The target was the Cys-tRNA(Pro)/Cys-tRNA(Cys) deacylase from Eubacteriales.

Target sequence: MAKATKTNVLRHLDALKIPYETREYTVDDDNFDGKLVAEKVDLPAEMIYKTLVLVGDTLPHLVCVIPVELELDLKAVARAAGCKSVHMLPQKDLLPLTGYLRGGCSPIGMKKAFPTFVDSAAQHLERVSVSAGVRGCQVILAVDALVACTKAKFADLCRG

Starting minibinder sequence: SEELEARVEALIERIDALLDRILALIMEVEESGEDDEEWTRLQVLRQRGEQAVIRLRNRRDEANTRRLYAEKKAELERIEAELAQ

None of these binders was made or assayed, so all structures and binding outcomes are computed predictions.

## Trial 1: T40R and N58Q

With T40R and N58Q, the binder was expected to bind about as tightly as the starting design, which remained the parent sequence. On binder helix 2, T40 had only grazed target L95 and P96, and N58 had grazed target E24, Y25 and T26. The variant could not be placed reliably on the target, so the contacts of the longer side chains were unknown.

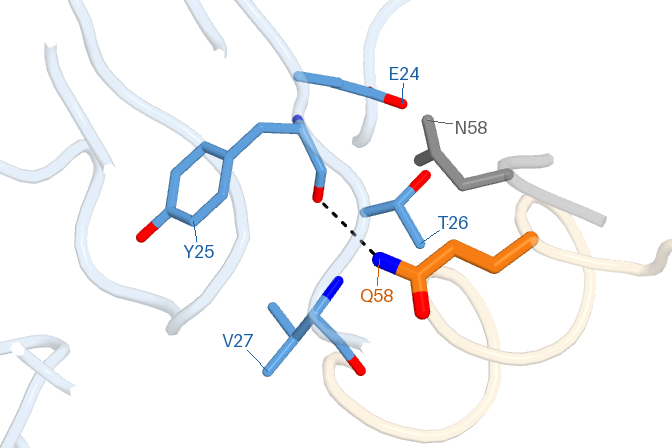
N58Q near target E24, Y25, T26 and V27, with the old side chain in gray, the new one in orange and target residues in blue. Each close-up shows one of several predicted models, with close polar atoms joined by dashes; the text follows the consensus of the predictions, so the two can differ.

## Trial 2: T40V and Q47D

The variant with T40V and Q47D far outperformed the parent sequence in predicted binding. V40 rested against target L95 and P96, a nonpolar patch that plausibly suited a methyl group better than threonine's hydroxyl. Further along helix 2, D47 kept the contact with target L101 but gave up Q47's hydrogen bonds to the backbone of target G99 and G133.

Elsewhere, binder W39 reached target P96, binder Q43 replaced V44 against target L95, and binder N58 gained a hydrogen bond to target E24, while binder Q51 lost one to the backbone of target R135. Neither change could be credited alone, and both entered the parent sequence.

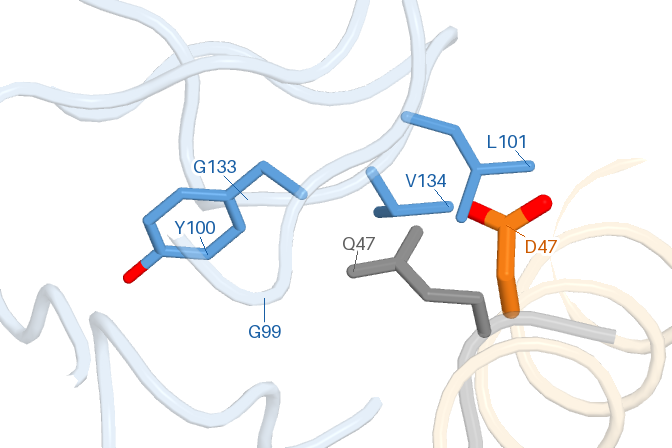
Q47D beside target G99, Y100, L101, G133 and V134.

## Trial 3: D47G and R57W

D47G with R57W was flagged for a large predicted loss of affinity. Binder D47 had lain against target L101. R57, also on helix 2, had hydrogen-bonded to target T5 and the K3 backbone, leaned on A4 and formed a salt bridge with E24. No dependable model of the variant complex emerged. Glycine removes a side chain and tends to destabilize helices, while tryptophan is bulky and uncharged, so either could have been responsible.

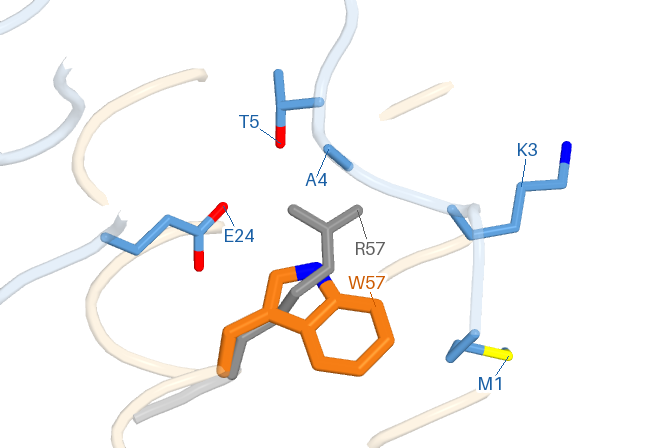
R57W, with the variant superimposed on the parent's pose, near target K3, A4, T5 and E24.

## Trial 4: D16E and R46M

For D16E with R46M, the prediction was that binding deteriorated sharply. D16, on binder helix 1, had merely brushed target T5, whereas R46, on helix 2, had hydrogen-bonded to the backbone of target G99. Methionine's side chain cannot donate such a bond, which suggested a cause, but the changes were not separated and the variant's placement was uncertain.

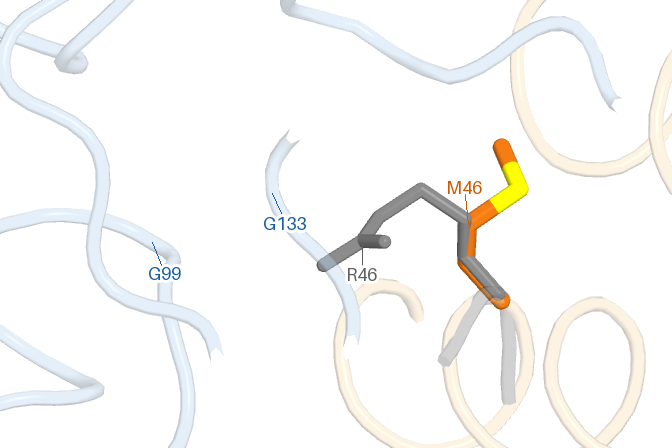
R46M near target G99 and G133.

## Trial 5: A6R

Under A6R, modelled binding was essentially unaffected. Neither alanine nor arginine made lasting contact with the target from this position early in binder helix 1, which probably explained why the added size and charge were tolerated. The change was not kept.

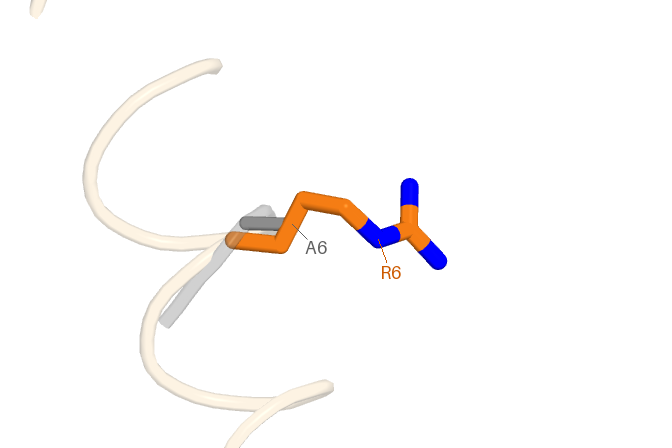
A6R, with no target residue near enough to be drawn.

## Trial 6: Q43L and R57Y

The mutant carrying Q43L and R57Y was predicted to bind far less avidly than the parent sequence. Binder Q43 had rested on target L95, and binder R57 had engaged target K3, A4, T5 and E24. The new contacts could not be established. Tyrosine lacks the charge to pair with E24, although leucine at position 43 might also have contributed to the loss.

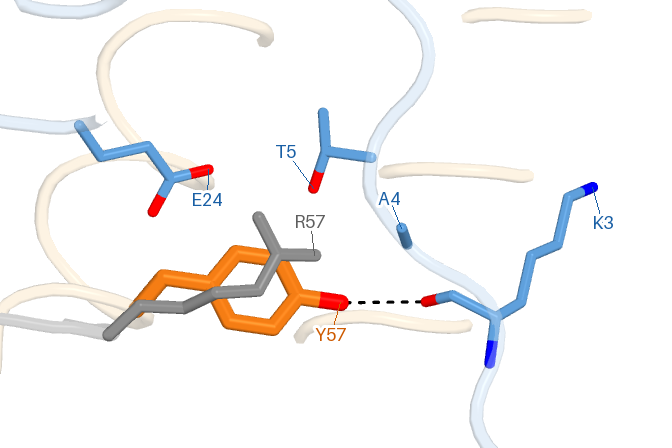
R57Y beside target K3, A4, T5 and E24.

## Trial 7: R57T

With R57T alone, the binder was expected to bind much less tightly. Threonine only skimmed target E24, and arginine's hydrogen bonds and salt bridge disappeared. Binder I54 also lost contact with E24. Binder Q51 gained contact with target V134 and a hydrogen bond to the R135 backbone, evidently without compensating. This single change suggested that the site favored a long, positively charged side chain.

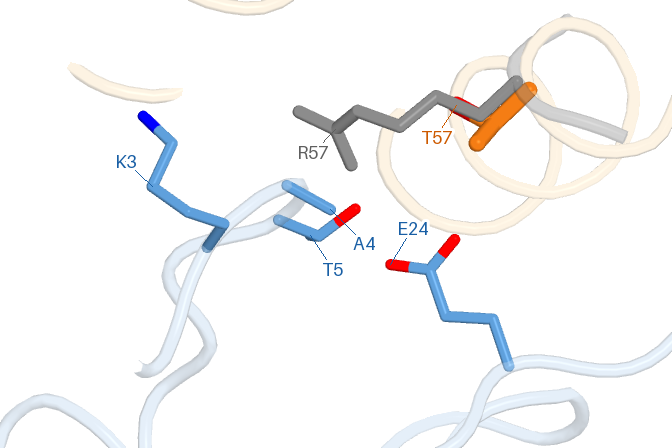
R57T near target K3, A4, T5 and E24.

## Trial 8: V40K and R57N

The variant with V40K and R57N fell far short of the parent sequence in computed binding. Binder V40 had covered target L95 and P96, a poor chemical match for a charged lysine. At binder position 57, asparagine lacked the length and charge with which arginine had linked target K3, T5 and E24. Both explanations remained tentative because the variant had no well-defined position on the target.

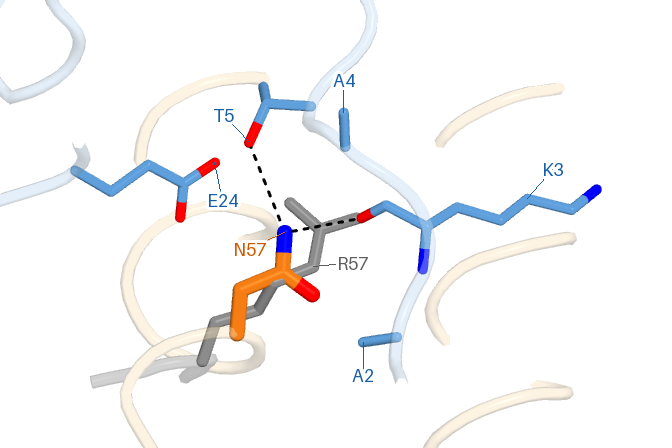
R57N near target A2, K3, A4, T5 and E24.

## Trial 9: I54R

I54R drew a prediction of greatly reduced affinity. I54, on binder helix 2, had nestled against target E24, V134 and G136. Arginine might have seemed a natural partner for E24, but no trustworthy complex was obtained to show such a pairing. It may have been too long for the space, or repelled by nearby target R135 and binder R57.

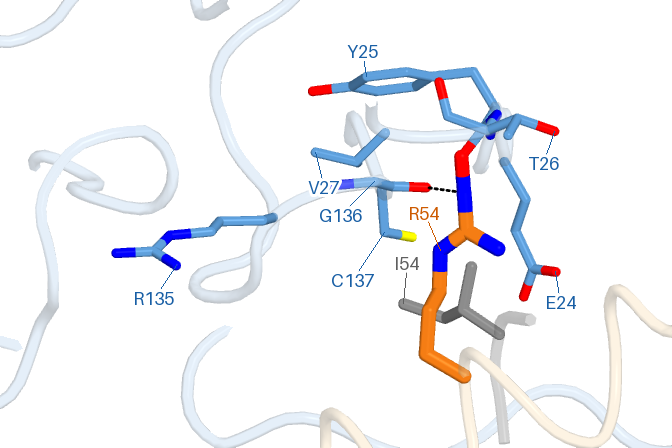
I54R among target E24, Y25, R135, G136 and C137.

## Trial 10: D47E

The conclusion for D47E was that predicted binding deteriorated greatly. Glutamate kept the contact with target L101 and added V134, and binder Q51 regained its hydrogen bond to the backbone of target R135. However, binder D20 lost a salt bridge with target R11, binder Q43 left target L95, and binder N58 lost its hydrogen bond to target E24. Since the charge was unchanged, the extra methylene group may have shifted the binder enough to disturb distant contacts.

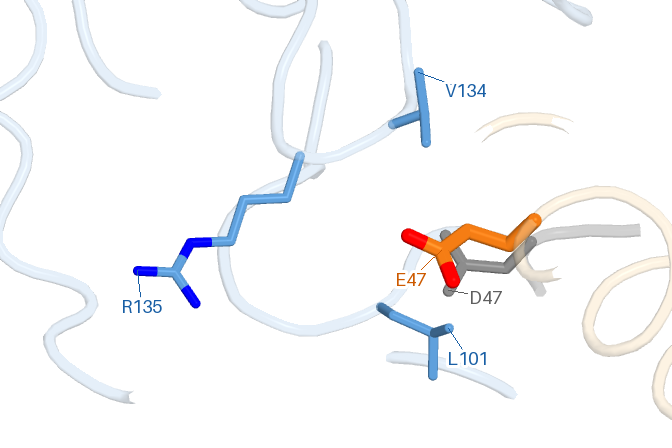
D47E beside target L101, V134 and R135.

## Trial 11: E30Q

Under E30Q, binding was predicted to be better, and the change joined the parent sequence. E30, on binder helix 1, had made no persistent contact with the target, and Q30 only brushed target K111. So faint a contact did not explain the gain, particularly as a negative charge had been removed near a lysine.

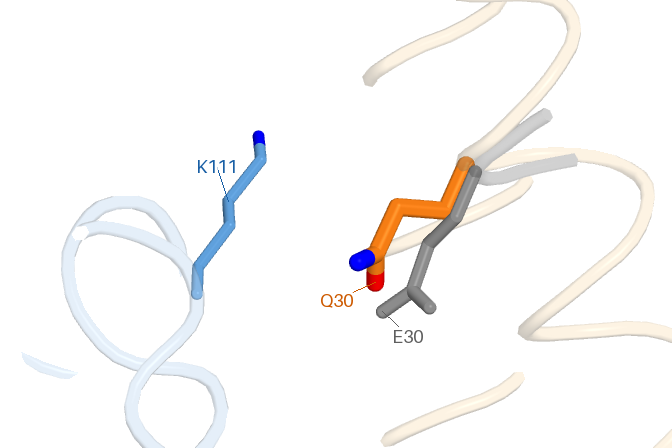
E30Q near target K111.

## Trial 12: R57V

The R57V mutant was expected to bind less avidly than the updated parent sequence. Valine made only glancing contact with target A2, K3 and E24. Short and nonpolar, it could replace neither arginine's hydrogen bonds to target K3 and T5 nor its salt bridge with E24, which probably accounted for the loss.

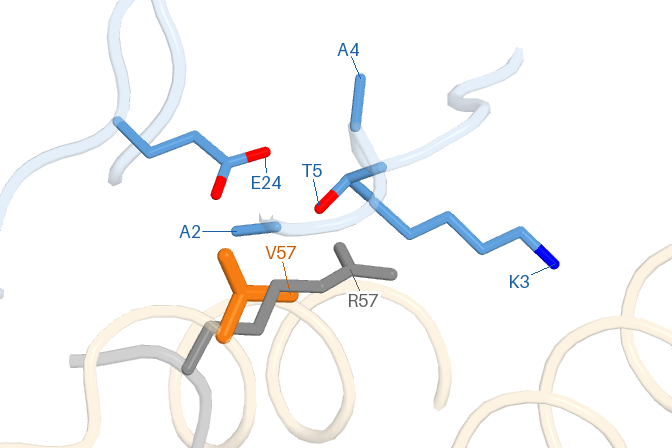
R57V beside target A2, K3, A4, T5 and E24.

## Trial 13: W39Q and Q43S

With W39Q and Q43S, the binder was predicted to hold the target far less tightly. Binder W39 had spread across target P96, G99 and K111, and Q43, a turn along helix 2, had met target L95 and G99. The variant's binding geometry was unresolved. Both replacements were smaller and may have left this surface uncovered, but their separate effects were unknown.

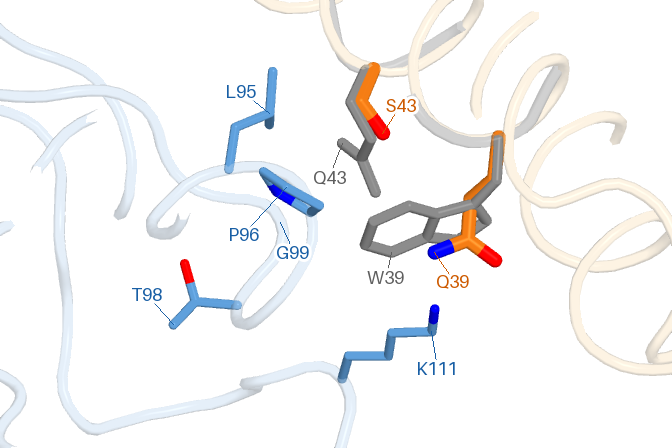
W39Q and Q43S, with the variant superimposed on the parent's pose, near target L95, P96, T98, G99 and K111.

## Trial 14: R57S

The R57S variant underperformed the parent sequence in modelled binding. Serine scarcely reached target K3 and E24, and arginine's contacts with target A4 and T5 were gone. As with threonine, a hydroxyl group so close to the binder's backbone appeared unable to span the gap.

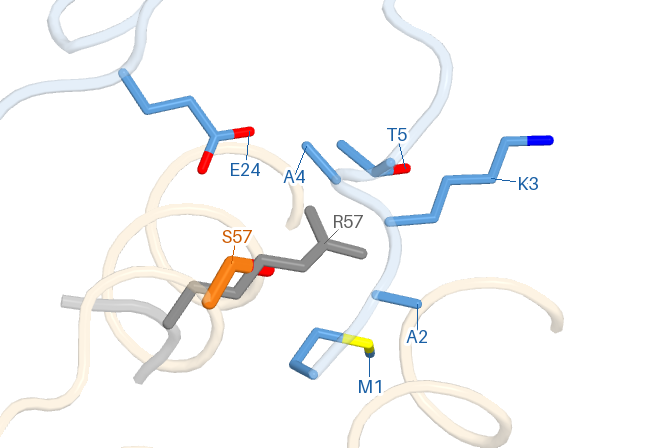
R57S near target K3, A4, T5 and E24.

## Trial 15: W39M and R46L

W39M with R46L was flagged for a steep fall in computed affinity. Methionine lacks the broad ring that binder W39 had laid over target P96, G99 and K111, and leucine cannot reproduce binder R46's hydrogen bond to the backbone of target G99. Either deficit might have mattered, but the complex was too uncertain to show what the new residues did.

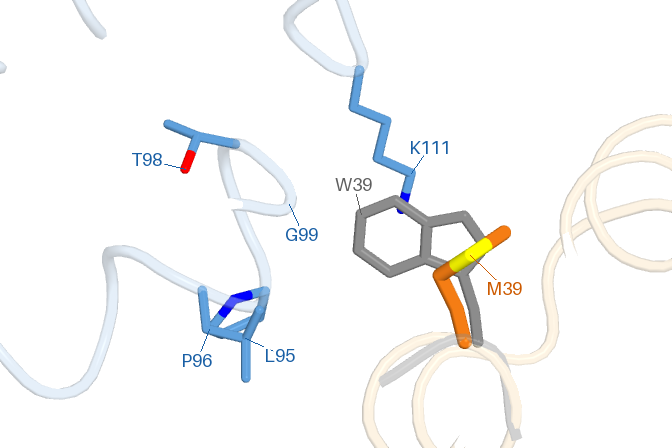
W39M, with the variant superimposed on the parent's pose, near target L95, P96, T98, G99 and K111.

## Trial 16: L23F and I54H

For L23F with I54H, the prediction was that binding improved, and both changes entered the parent sequence. On binder helix 1, L23 had contacted target R11, whereas the larger F23 lay against N8, R11 and H12. On helix 2, I54 had contacted target V134 and G136. H54 instead fitted against target E24, G136 and C137, and hydrogen-bonded to E24 and the Y25 backbone.

Binder M27, Q30 and R46 also settled against target H12, K111 and N8, respectively. These gains apparently outweighed the loss of binder Q43's contact with target L95 and of binder R57's bonds to target T5 and E24. This trial alone could not divide the credit between the changes.

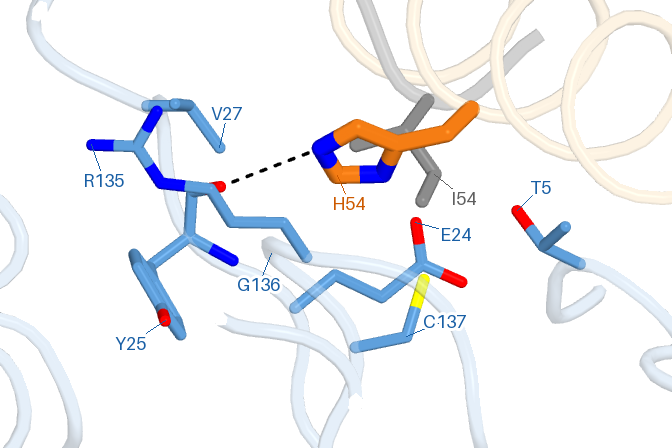
I54H among target E24, Y25, R135, G136 and C137.

## Trial 17: A6R and H54I

Under A6R and H54I, predicted binding was worse, and neither change was kept. The restored isoleucine returned to target V134 and G136 without histidine's hydrogen bonds. Binder R57 recovered its bonds to target T5 and E24, but binder F23 and M27 withdrew from target H12, and binder Q30 from target K111.

Because A6R again made no lasting contact and had been neutral alone, H54I was the likely cause. Histidine's compact ring, able both to pack and to hydrogen-bond, seemed to suit this partly polar site.

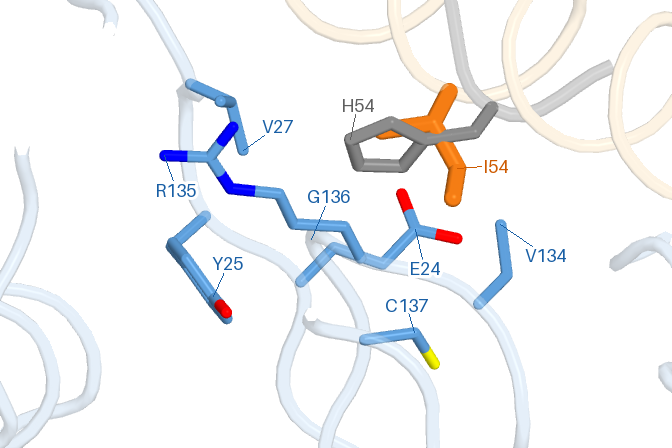
H54I beside target E24, Y25, V134, G136 and C137.

## Trial 18: Q43N and K72Y

The mutant carrying Q43N and K72Y was expected to bind much as the parent sequence did, and it was not adopted. Binder N43 preserved glutamine's contact with target G99, while position 72, on helix 3, made no sustained contact with either side chain. Binder R57 lost its contact with target A4, apparently at little cost.

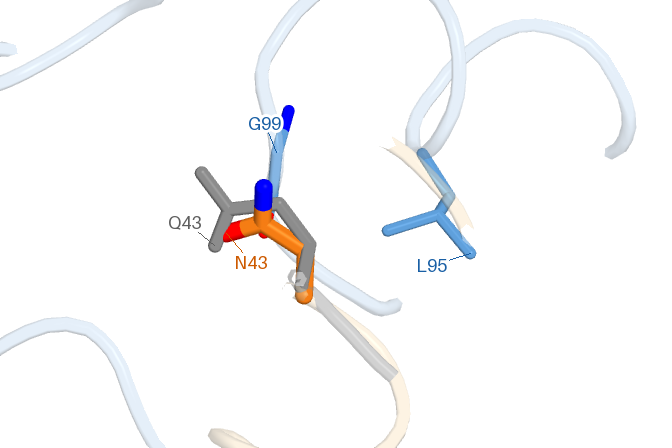
Q43N near target L95 and G99.

## What the predictions favored

The best design overall came from trial 16. It carried L23F, E30Q, T40V, Q47D and I54H, formed a confidently modelled interface and was predicted to bind far better than the starting design.

Final sequence: SEELEARVEALIERIDALLDRIFALIMEVQESGEDDEEWVRLQVLRDRGEQAVHRLRNRRDEANTRRLYAEKKAELERIEAELAQ

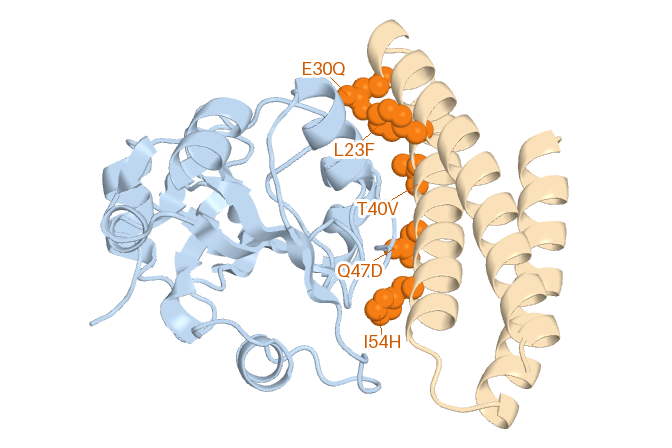
The final complex, with the target in pale blue, the binder in pale orange and side chains that differ from the start as orange spheres.

Binder helix 2 carried most of the interface. Against the target's L95 to G99 stretch, the predictions favored a broad aromatic residue at position 39 and a small nonpolar one at 40, with arginine at 46 bonding to the G99 backbone. Either glutamine or asparagine served at 43. All these preferences rested on paired changes. Further along, the predictions favored a short aspartate at 47 against target L101, histidine at 54 bonding to target E24 and Y25, and a long arginine at 57 reaching target K3 and A4. Binder D36, E50, Q51 and N58 added polar links to target K111, N8, R135 and E24, respectively.

On binder helix 1, the predictions favored neutral glutamine over glutamate at 30. The best design also paired binder D20 with target R11 and set the aromatic binder residue F23 against target N8, R11 and H12, although the benefit of F23 was never isolated.

The clearest changes to avoid, each predicted to weaken binding on its own, were glutamate at 47, arginine at 54 and short side chains at 57. Every pair that replaced binder W39, R46 or R57 also fared much worse, whereas changes away from the interface, at 6 and 72, offered no evident gain.